The target is CutC, a PF03932 family protein from Bacillaceae.

Target sequence: MILECIVENEKDAIKAEQLGFNRLELVSAMSEGGLTPSYGTIKRVIENVKIPVQVMLRPHSYSFEYDEFDWMSMKEELQAFSDLGVQGIVFGCLRNGKIDQDLLEKVIKEVPHFDITFHRAFDELKSYVEGLEVLCQYSQHVKRILTSGGESRAYEGRETLQQLITLSDGWSGPEILIGGGLDKEHIQELHSFLNAKEYHFGSGVRKDRSFANGFDTEKIEYLLELFESKCRRNTTL

Starting nanobody (VHH), numbered sequentially along the chain: DVQLVESGGGLVQPGGSLRLSCAASESIAGIKILAWYRQGPGEQRELVAVITKGELAVYADSVKGRFTISRDNAKNMVYLLMSNLRPEDTAVYYCNRGRNYPWGQGTQVTVSS

Here is the predicted structure of the unmutated complex.
Amino acid sequence: MILECIVENEKDAIKAEQLGFNRLELVSAMSEGGLTPSYGTIKRVIENVKIPVQVMLRPHSYSFEYDEFDWMSMKEELQAFSDLGVQGIVFGCLRNGKIDQDLLEKVIKEVPHFDITFHRAFDELKSYVEGLEVLCQYSQHVKRILTSGGESRAYEGRETLQQLITLSDGWSGPEILIGGGLDKEHIQELHSFLNAKEYHFGSGVRKDRSFANGFDTEKIEYLLELFESKCRRNTTL
Amino acid sequence: DVQLVESGGGLVQPGGSLRLSCAASESIAGIKILAWYRQGPGEQRELVAVITKGELAVYADSVKGRFTISRDNAKNMVYLLMSNLRPEDTAVYYCNRGRNYPWGQGTQVTVSS
């Protein structure tokens, strides 16, 4: 079971690790949906947590279609990430409602050892099943897809999410990372329906659902107990 | 590897029906995913329908409600039942396990008004 948390800085990254999250998504500017964090922020986080960190590669929030100048900027960021010891990124790129395979291949070639999470650009695809099949071609590099099943919230997209999980398993493709509006209200029903292996949390684990606030430890304790009760049945002591 | 051979294509009028067959050279019972694809004139090959080992079926929006994919593990067959056919369904149809596997020759479906 993997519980992933969005963080914007070292303070929250250390706290998320202490609270029991298994992986971090490191971003800046969540008001824009998450952008590439600064070099200094990445350095501090990578040096001060032990759990895996997935660093956002997203130069702007205007669209997921990128031009050659955007690529040149991303290429420099990827070199900086490599220098800092980053081993995982969050990325997504589209062209005409489909995955931009040319750009994805450029990113893979630049950092062939990086673990890639394809982010919620996936939810804007014209066809989720065709998009999944495309990403299966890159499963040695694209390890997971962050998706809400094409809806604003994963709960509403749950039937599509179930199909994607089944199809990706059938094609030996990326793990489906469930995300989009996850909170304590629906998480138990959603997990019972999906039985997914990986879940991604943003504002739903923050006080007042705001990244300006700290973590809501009562919500997080509920989530950990929910997922731990399934694991405790299989523990040999 | 498993060889998949498509058949059952032909000329049909709009509104007609046709059943495509895909014969496997080996058991398909353990194959997790089987699918039908099509390629229209001058177009890229597109996914039409997918069926899992557990018989979950997923369809392209353009064919939902008109096409039915099925698998018969005892006969090592995959089928595509196409009904209410339209001229835009004209294509070569392919059966496969996924895009990374070798393609067969396909079977031509022509819907002519």

All structures here are computed, and each effect on binding comes from a calculated interface score rather than a measurement.

## Variant 1: V50I and V58Y

Two replacements in the binder's CDR2, V50I and V58Y, together make predicted binding weaker. Binder V50 originally rests against target W171, and V58 against target Q163. The larger side chains keep these partners, and both reach target L167.

Elsewhere, binder R99 gains contact with target Q137, but L47 loses target V129, and L56 loses target Q163 and T166. The extra bulk may shift neighbouring residues off the surface, although the effects of the two replacements cannot be separated. The starting design remains the baseline.

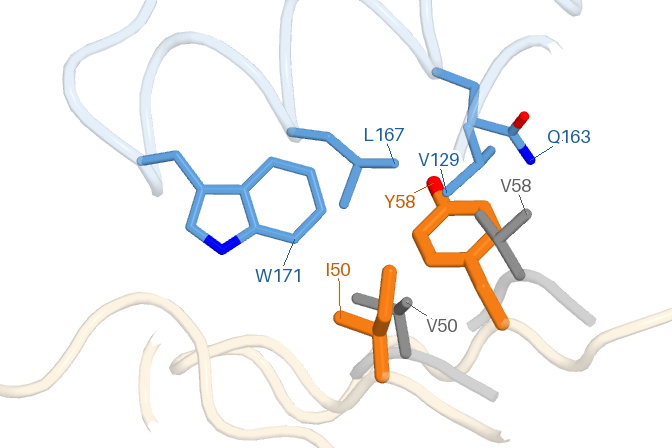
V50I and V58Y near target V129, Q163, L167 and W171, with old side chains in gray, new ones in orange and target residues in blue. The close-ups each come from a single predicted structure, whose polar contacts are dashed; the discussion ignores those that don't recur across predictions.

## Variant 2: L56Y and R99N

With L56Y in CDR2 and R99N in CDR3, predicted affinity decreases. Binder L56 lies against target Q163 and T166, whereas tyrosine adds a hydrogen bond to Q163 and gives up T166. At binder position 99, asparagine retains the backbone hydrogen bond and packing with target E133 and also meets Q137, but it cannot form arginine's salt bridge to E133. Each replacement trades one interaction for another, so either could be responsible. Neither is kept.

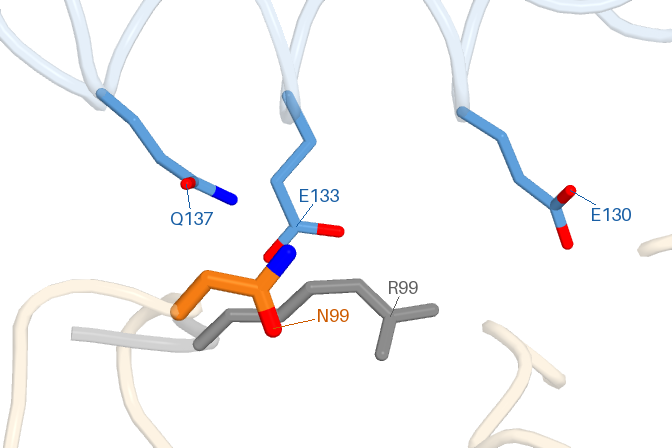
R99N beside target E130, E133 and Q137.

## Variant 3: I33H

The CDR1 replacement I33H is far inferior by the score. In the baseline, binder I33 sits against target L167, G170 and W171, a largely nonpolar helical patch. With histidine, the model finds no reliable placement for the binder, so there are no new contacts to interpret. A polar ring is plausibly a poor substitute for an aliphatic side chain on this surface. I33 stays.

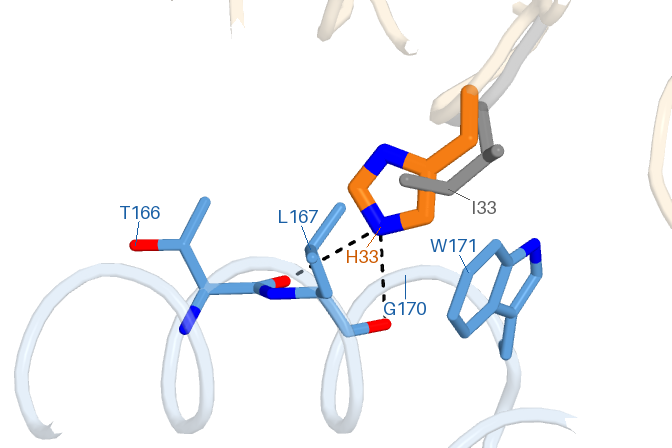
I33H with target T166, L167, G170 and W171.

## Variant 4: K32Y

Predicted binding is weaker with K32Y, also in CDR1. Lysine and tyrosine both touch target G170, so the ring brings no new partner. Farther away, binder L56 and V58 lose target Q163, while V58 picks up target V129 and R99 picks up target Q137. This pattern suggests that the binder settles differently, at some cost to CDR2 packing. The baseline keeps K32.

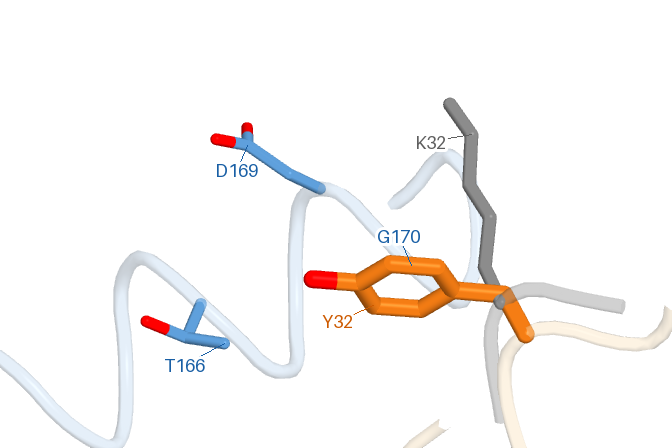
K32Y near target T166, D169 and G170.

## Variant 5: I33Y and R99G

When I33Y is combined with R99G, predicted affinity decreases sharply. The modelled complex is too uncertain to assign contacts. Tyrosine may be too large for the place binder I33 occupies against target L167, G170 and W171, and glycine removes the side chain that pairs with target E133. Variant 3 shows that a change at position 33 alone can cause a large drop, but R99G may contribute here. Both are discarded.

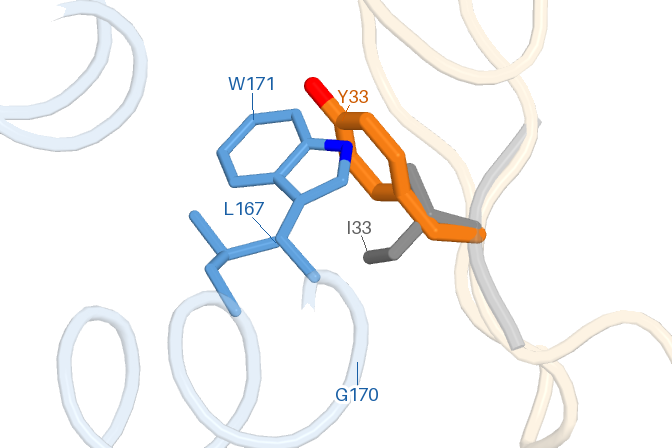
I33Y, superimposed on the baseline pose, with target L167, G170 and W171.

## Variant 6: V58L

V58L in CDR2 leaves predicted binding essentially unchanged. Leucine preserves valine's contact with target Q163 and extends to target L167, while binder L56 loses target T166. The gain and loss may offset each other. As in variant 1, a larger residue at position 58 is accompanied by reduced packing at L56. V58 stays in the baseline.

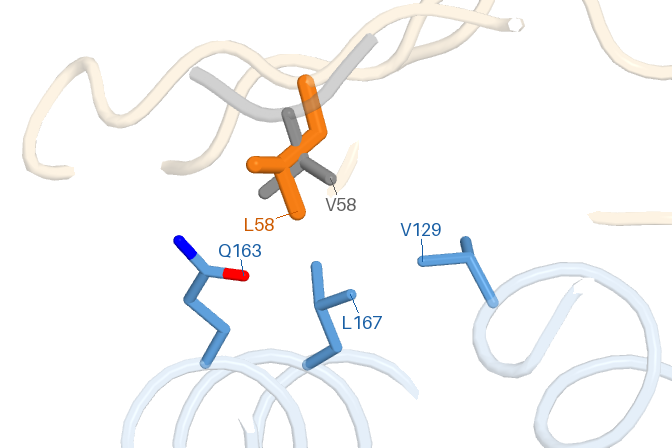
V58L alongside target V129, Q163 and L167.

## Variant 7: T52N

The variant carrying T52N in CDR2 is inferior by the score. Binder T52 only grazes target T166 and L167. Asparagine makes fuller contact with T166, and binder V58 gains target L167, so the contacts do not account for the decline. One possibility is that the amide becomes partly buried without finding a hydrogen-bond partner. The replacement is dropped.

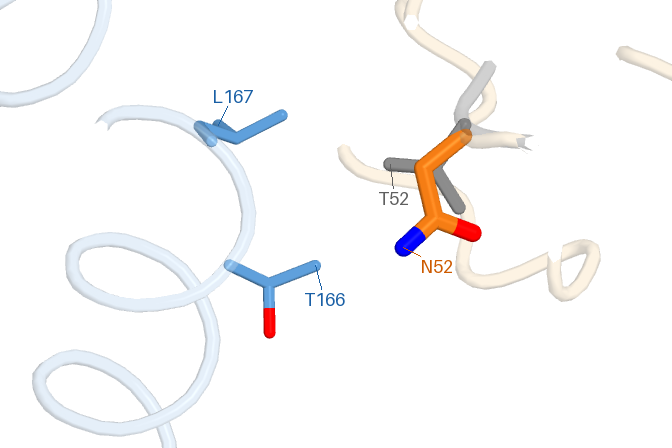
T52N next to target T166 and L167.

## Variant 8: I33V and N100A

Pairing I33V in CDR1 with N100A in CDR3 gives about the same predicted affinity. Valine, branched and aliphatic like isoleucine, maintains the contacts with target L167, G170 and W171. Binder N100 touches target Q137, whereas alanine has no persistent partner. Unless the two effects cancel, position 33 tolerates a slightly smaller hydrophobic residue and the N100 contact matters little. The baseline does not change.

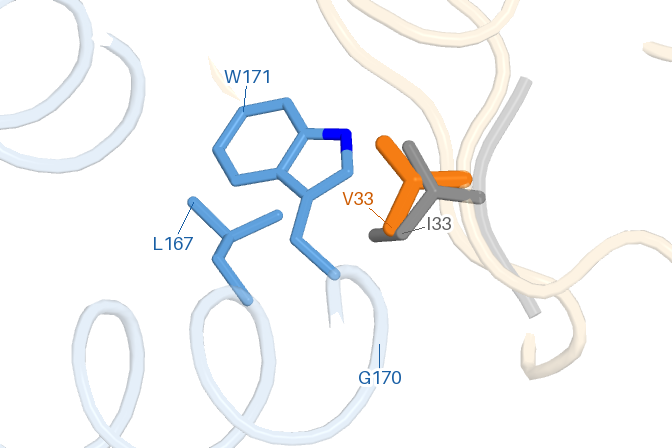
I33V against target L167, G170 and W171.

## Variant 9: I33R and R99K

I33R and R99K together make predicted binding much weaker. No dependable binding orientation emerges. Lysine preserves the positive charge that binder R99 presents to target E133, while arginine at position 33 brings a long, charged side chain to the nonpolar patch around target L167 and W171. I33R is therefore the likelier cause, though it is not tested alone. Neither replacement is carried forward.

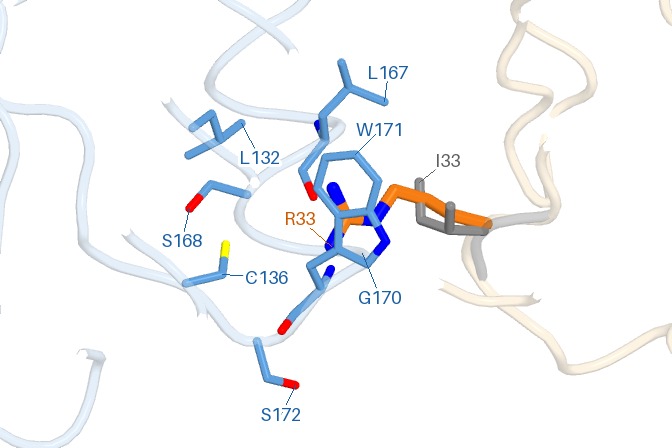
I33R, overlaid on the baseline pose, among target residues including C136, L167, G170 and W171.

## Variant 10: G98S and R99M

With the adjacent CDR3 replacements G98S and R99M, predicted affinity increases. Binder G98 has only marginal contact with target E133 and W171, whereas serine rests against W171. Methionine at position 99 gives up the salt bridge to target E133 but keeps the backbone hydrogen bond and packing there, and it also reaches target V134 and Q137.

The salt bridge is thus dispensable in this setting. A flexible nonpolar chain lying along the helix may be worth more than an exposed charge pair, and serine may fill a small gap beside the tryptophan. Their separate contributions are unknown, and both enter the new baseline.

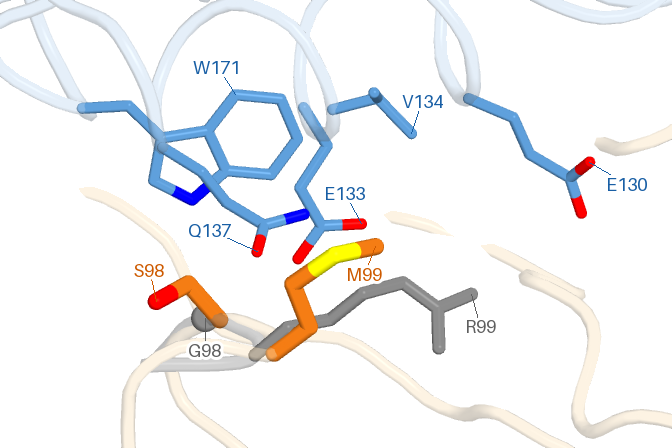
G98S and R99M with target E130, E133, V134, Q137 and W171.

## Variant 11: I33W

Against the new baseline, I33W is far inferior by the score. Isoleucine's defined contacts with target L167, G170 and W171 give way to a complex that cannot be modelled with confidence. Since tryptophan is largely hydrophobic, the result suggests that size and shape matter here as well as polarity. I33 is retained.

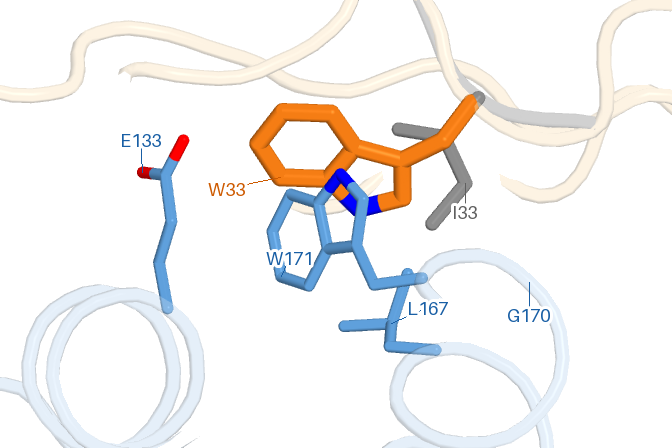
I33W, placed on the baseline pose, near target E133, L167, G170 and W171.

## Variant 12: R97F and S98R

Introducing R97F and S98R into CDR3 makes predicted binding much weaker. In the baseline, binder R97 has a backbone hydrogen bond to target W171, and S98 lies against the same residue. Neither F97 nor R98 holds a lasting contact with the target. The new side chains may prevent this stretch of the loop from approaching W171, but the variant does not show which matters more. Both are set aside.

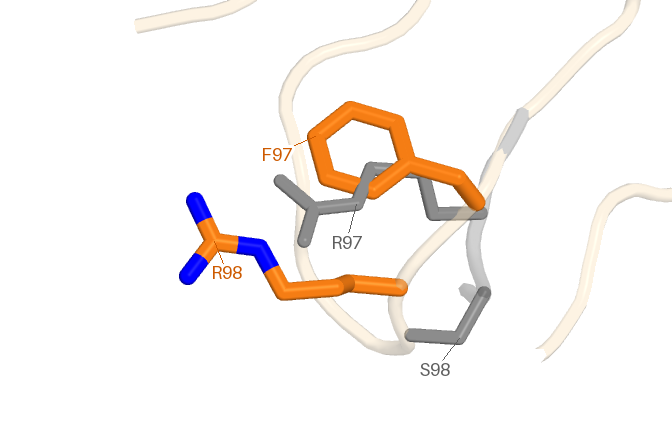
R97F and S98R, with the baseline binder superimposed on the new pose and no target residue near enough to draw.

## Variant 13: E55G

E55G in CDR2 is superior by the score. Neither glutamate nor glycine at this position makes consistent contact with the target, so direct contacts do not explain the gain. Glycine may let the loop turn more easily, or removing a negative charge may ease longer-range repulsion from acidic target residues. G55 joins S98 and M99 in the baseline.

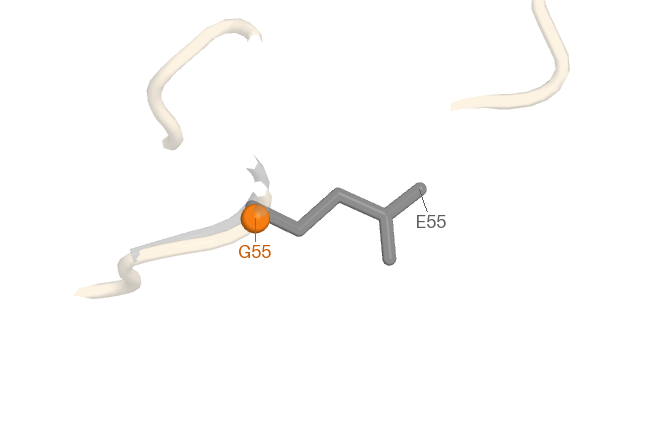
E55G, with no target residue close enough to appear.

## Variant 14: R97L

Predicted affinity decreases with R97L in CDR3. The backbone hydrogen bond to target W171 survives, but binder V50, which in this baseline touches both target L167 and W171, loses those contacts. The arginine side chain may therefore act indirectly, helping to position the binder over the nonpolar patch. R97 stays.

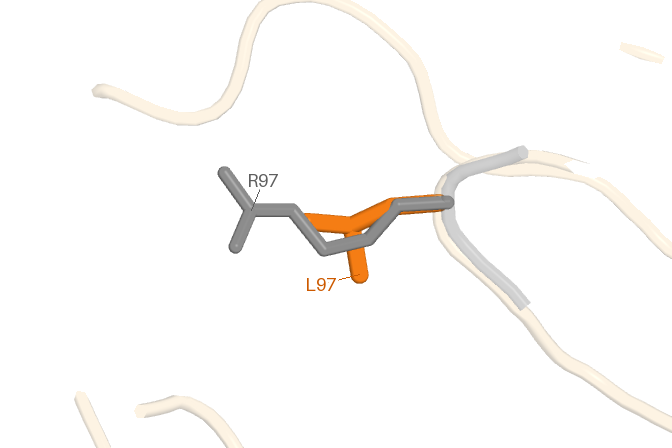
R97L, with no target residue within drawing distance.

## Variant 15: S98I

S98I in CDR3 yields weaker predicted binding. Isoleucine keeps serine's contact with target W171 and adds target E133, while neighbouring binder M99 loses target V134. A bulky branched residue may crowd the loop and displace the methionine. A preference for a small side chain here would also fit variants 10 and 12. The baseline keeps S98.

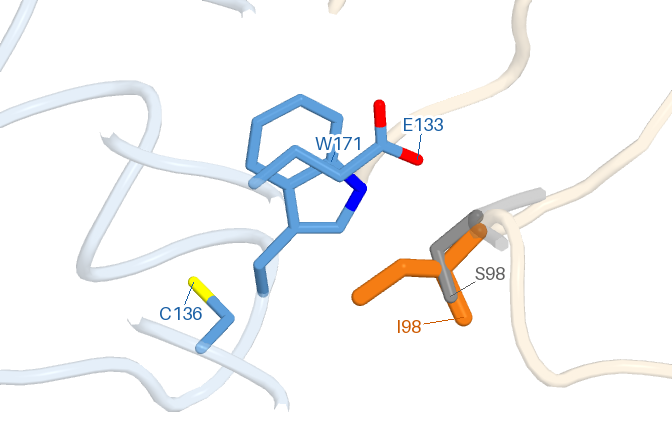
S98I near target E133, C136 and W171.

## Final design

The best design carries E55G, G98S and R99M. Its predicted binding is far stronger than that of the starting nanobody, and its interface is modelled with confidence.

Final sequence: DVQLVESGGGLVQPGGSLRLSCAASESIAGIKILAWYRQGPGEQRELVAVITKGGLAVYADSVKGRFTISRDNAKNMVYLLMSNLRPEDTAVYYCNRSMNYPWGQGTQVTVSS

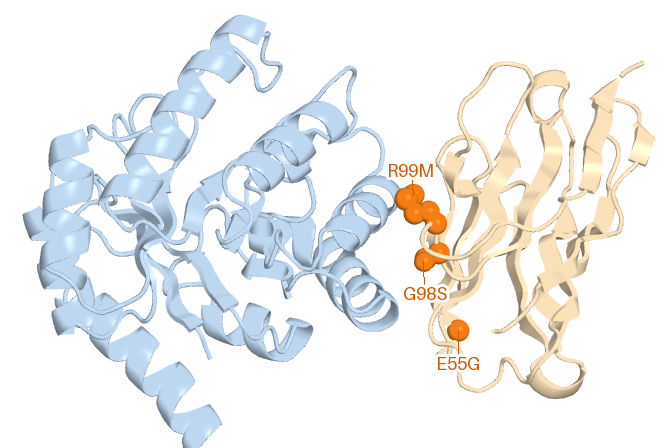
The whole final complex, with the target in pale blue, the binder in pale orange and side chains that differ from the start as orange spheres.

## What the predictions favor

The modelled interface spans two helical regions of the target. The first centres on target L167, G170 and W171, which binder K32, I33, V50 and S98 cover, with a backbone hydrogen bond between R97 and W171. Binder L56 extends the packing to target Q163 and T166. The predictions favor a compact aliphatic residue at binder position 33, either isoleucine or probably valine, along with modest hydrophobic side chains at 50 and 56, arginine at 97 and a small residue such as serine at 98.

The second region runs from target V129 to Q137. In the binder's framework, Y37 hydrogen-bonds to target E133, and L47 lies against target V129 and E130 with a backbone hydrogen bond to the latter. Binder E46 sits near the like charge of target E130, but none of these framework positions is varied. Binder position 99 does not need a positive charge: methionine, spanning target E133, V134 and Q137, is favored in combination with S98. Outside the contact surface, glycine is preferred to glutamate at binder position 55.

Above all, the predictions argue against aromatic or long charged residues at binder position 33. They also disfavor bulk at 98, leucine at 97, tyrosine at 32 and asparagine at 52. Enlarging CDR2 side chains brings no predicted gain in these variants, and a new contact often comes with the loss of a neighbour's packing.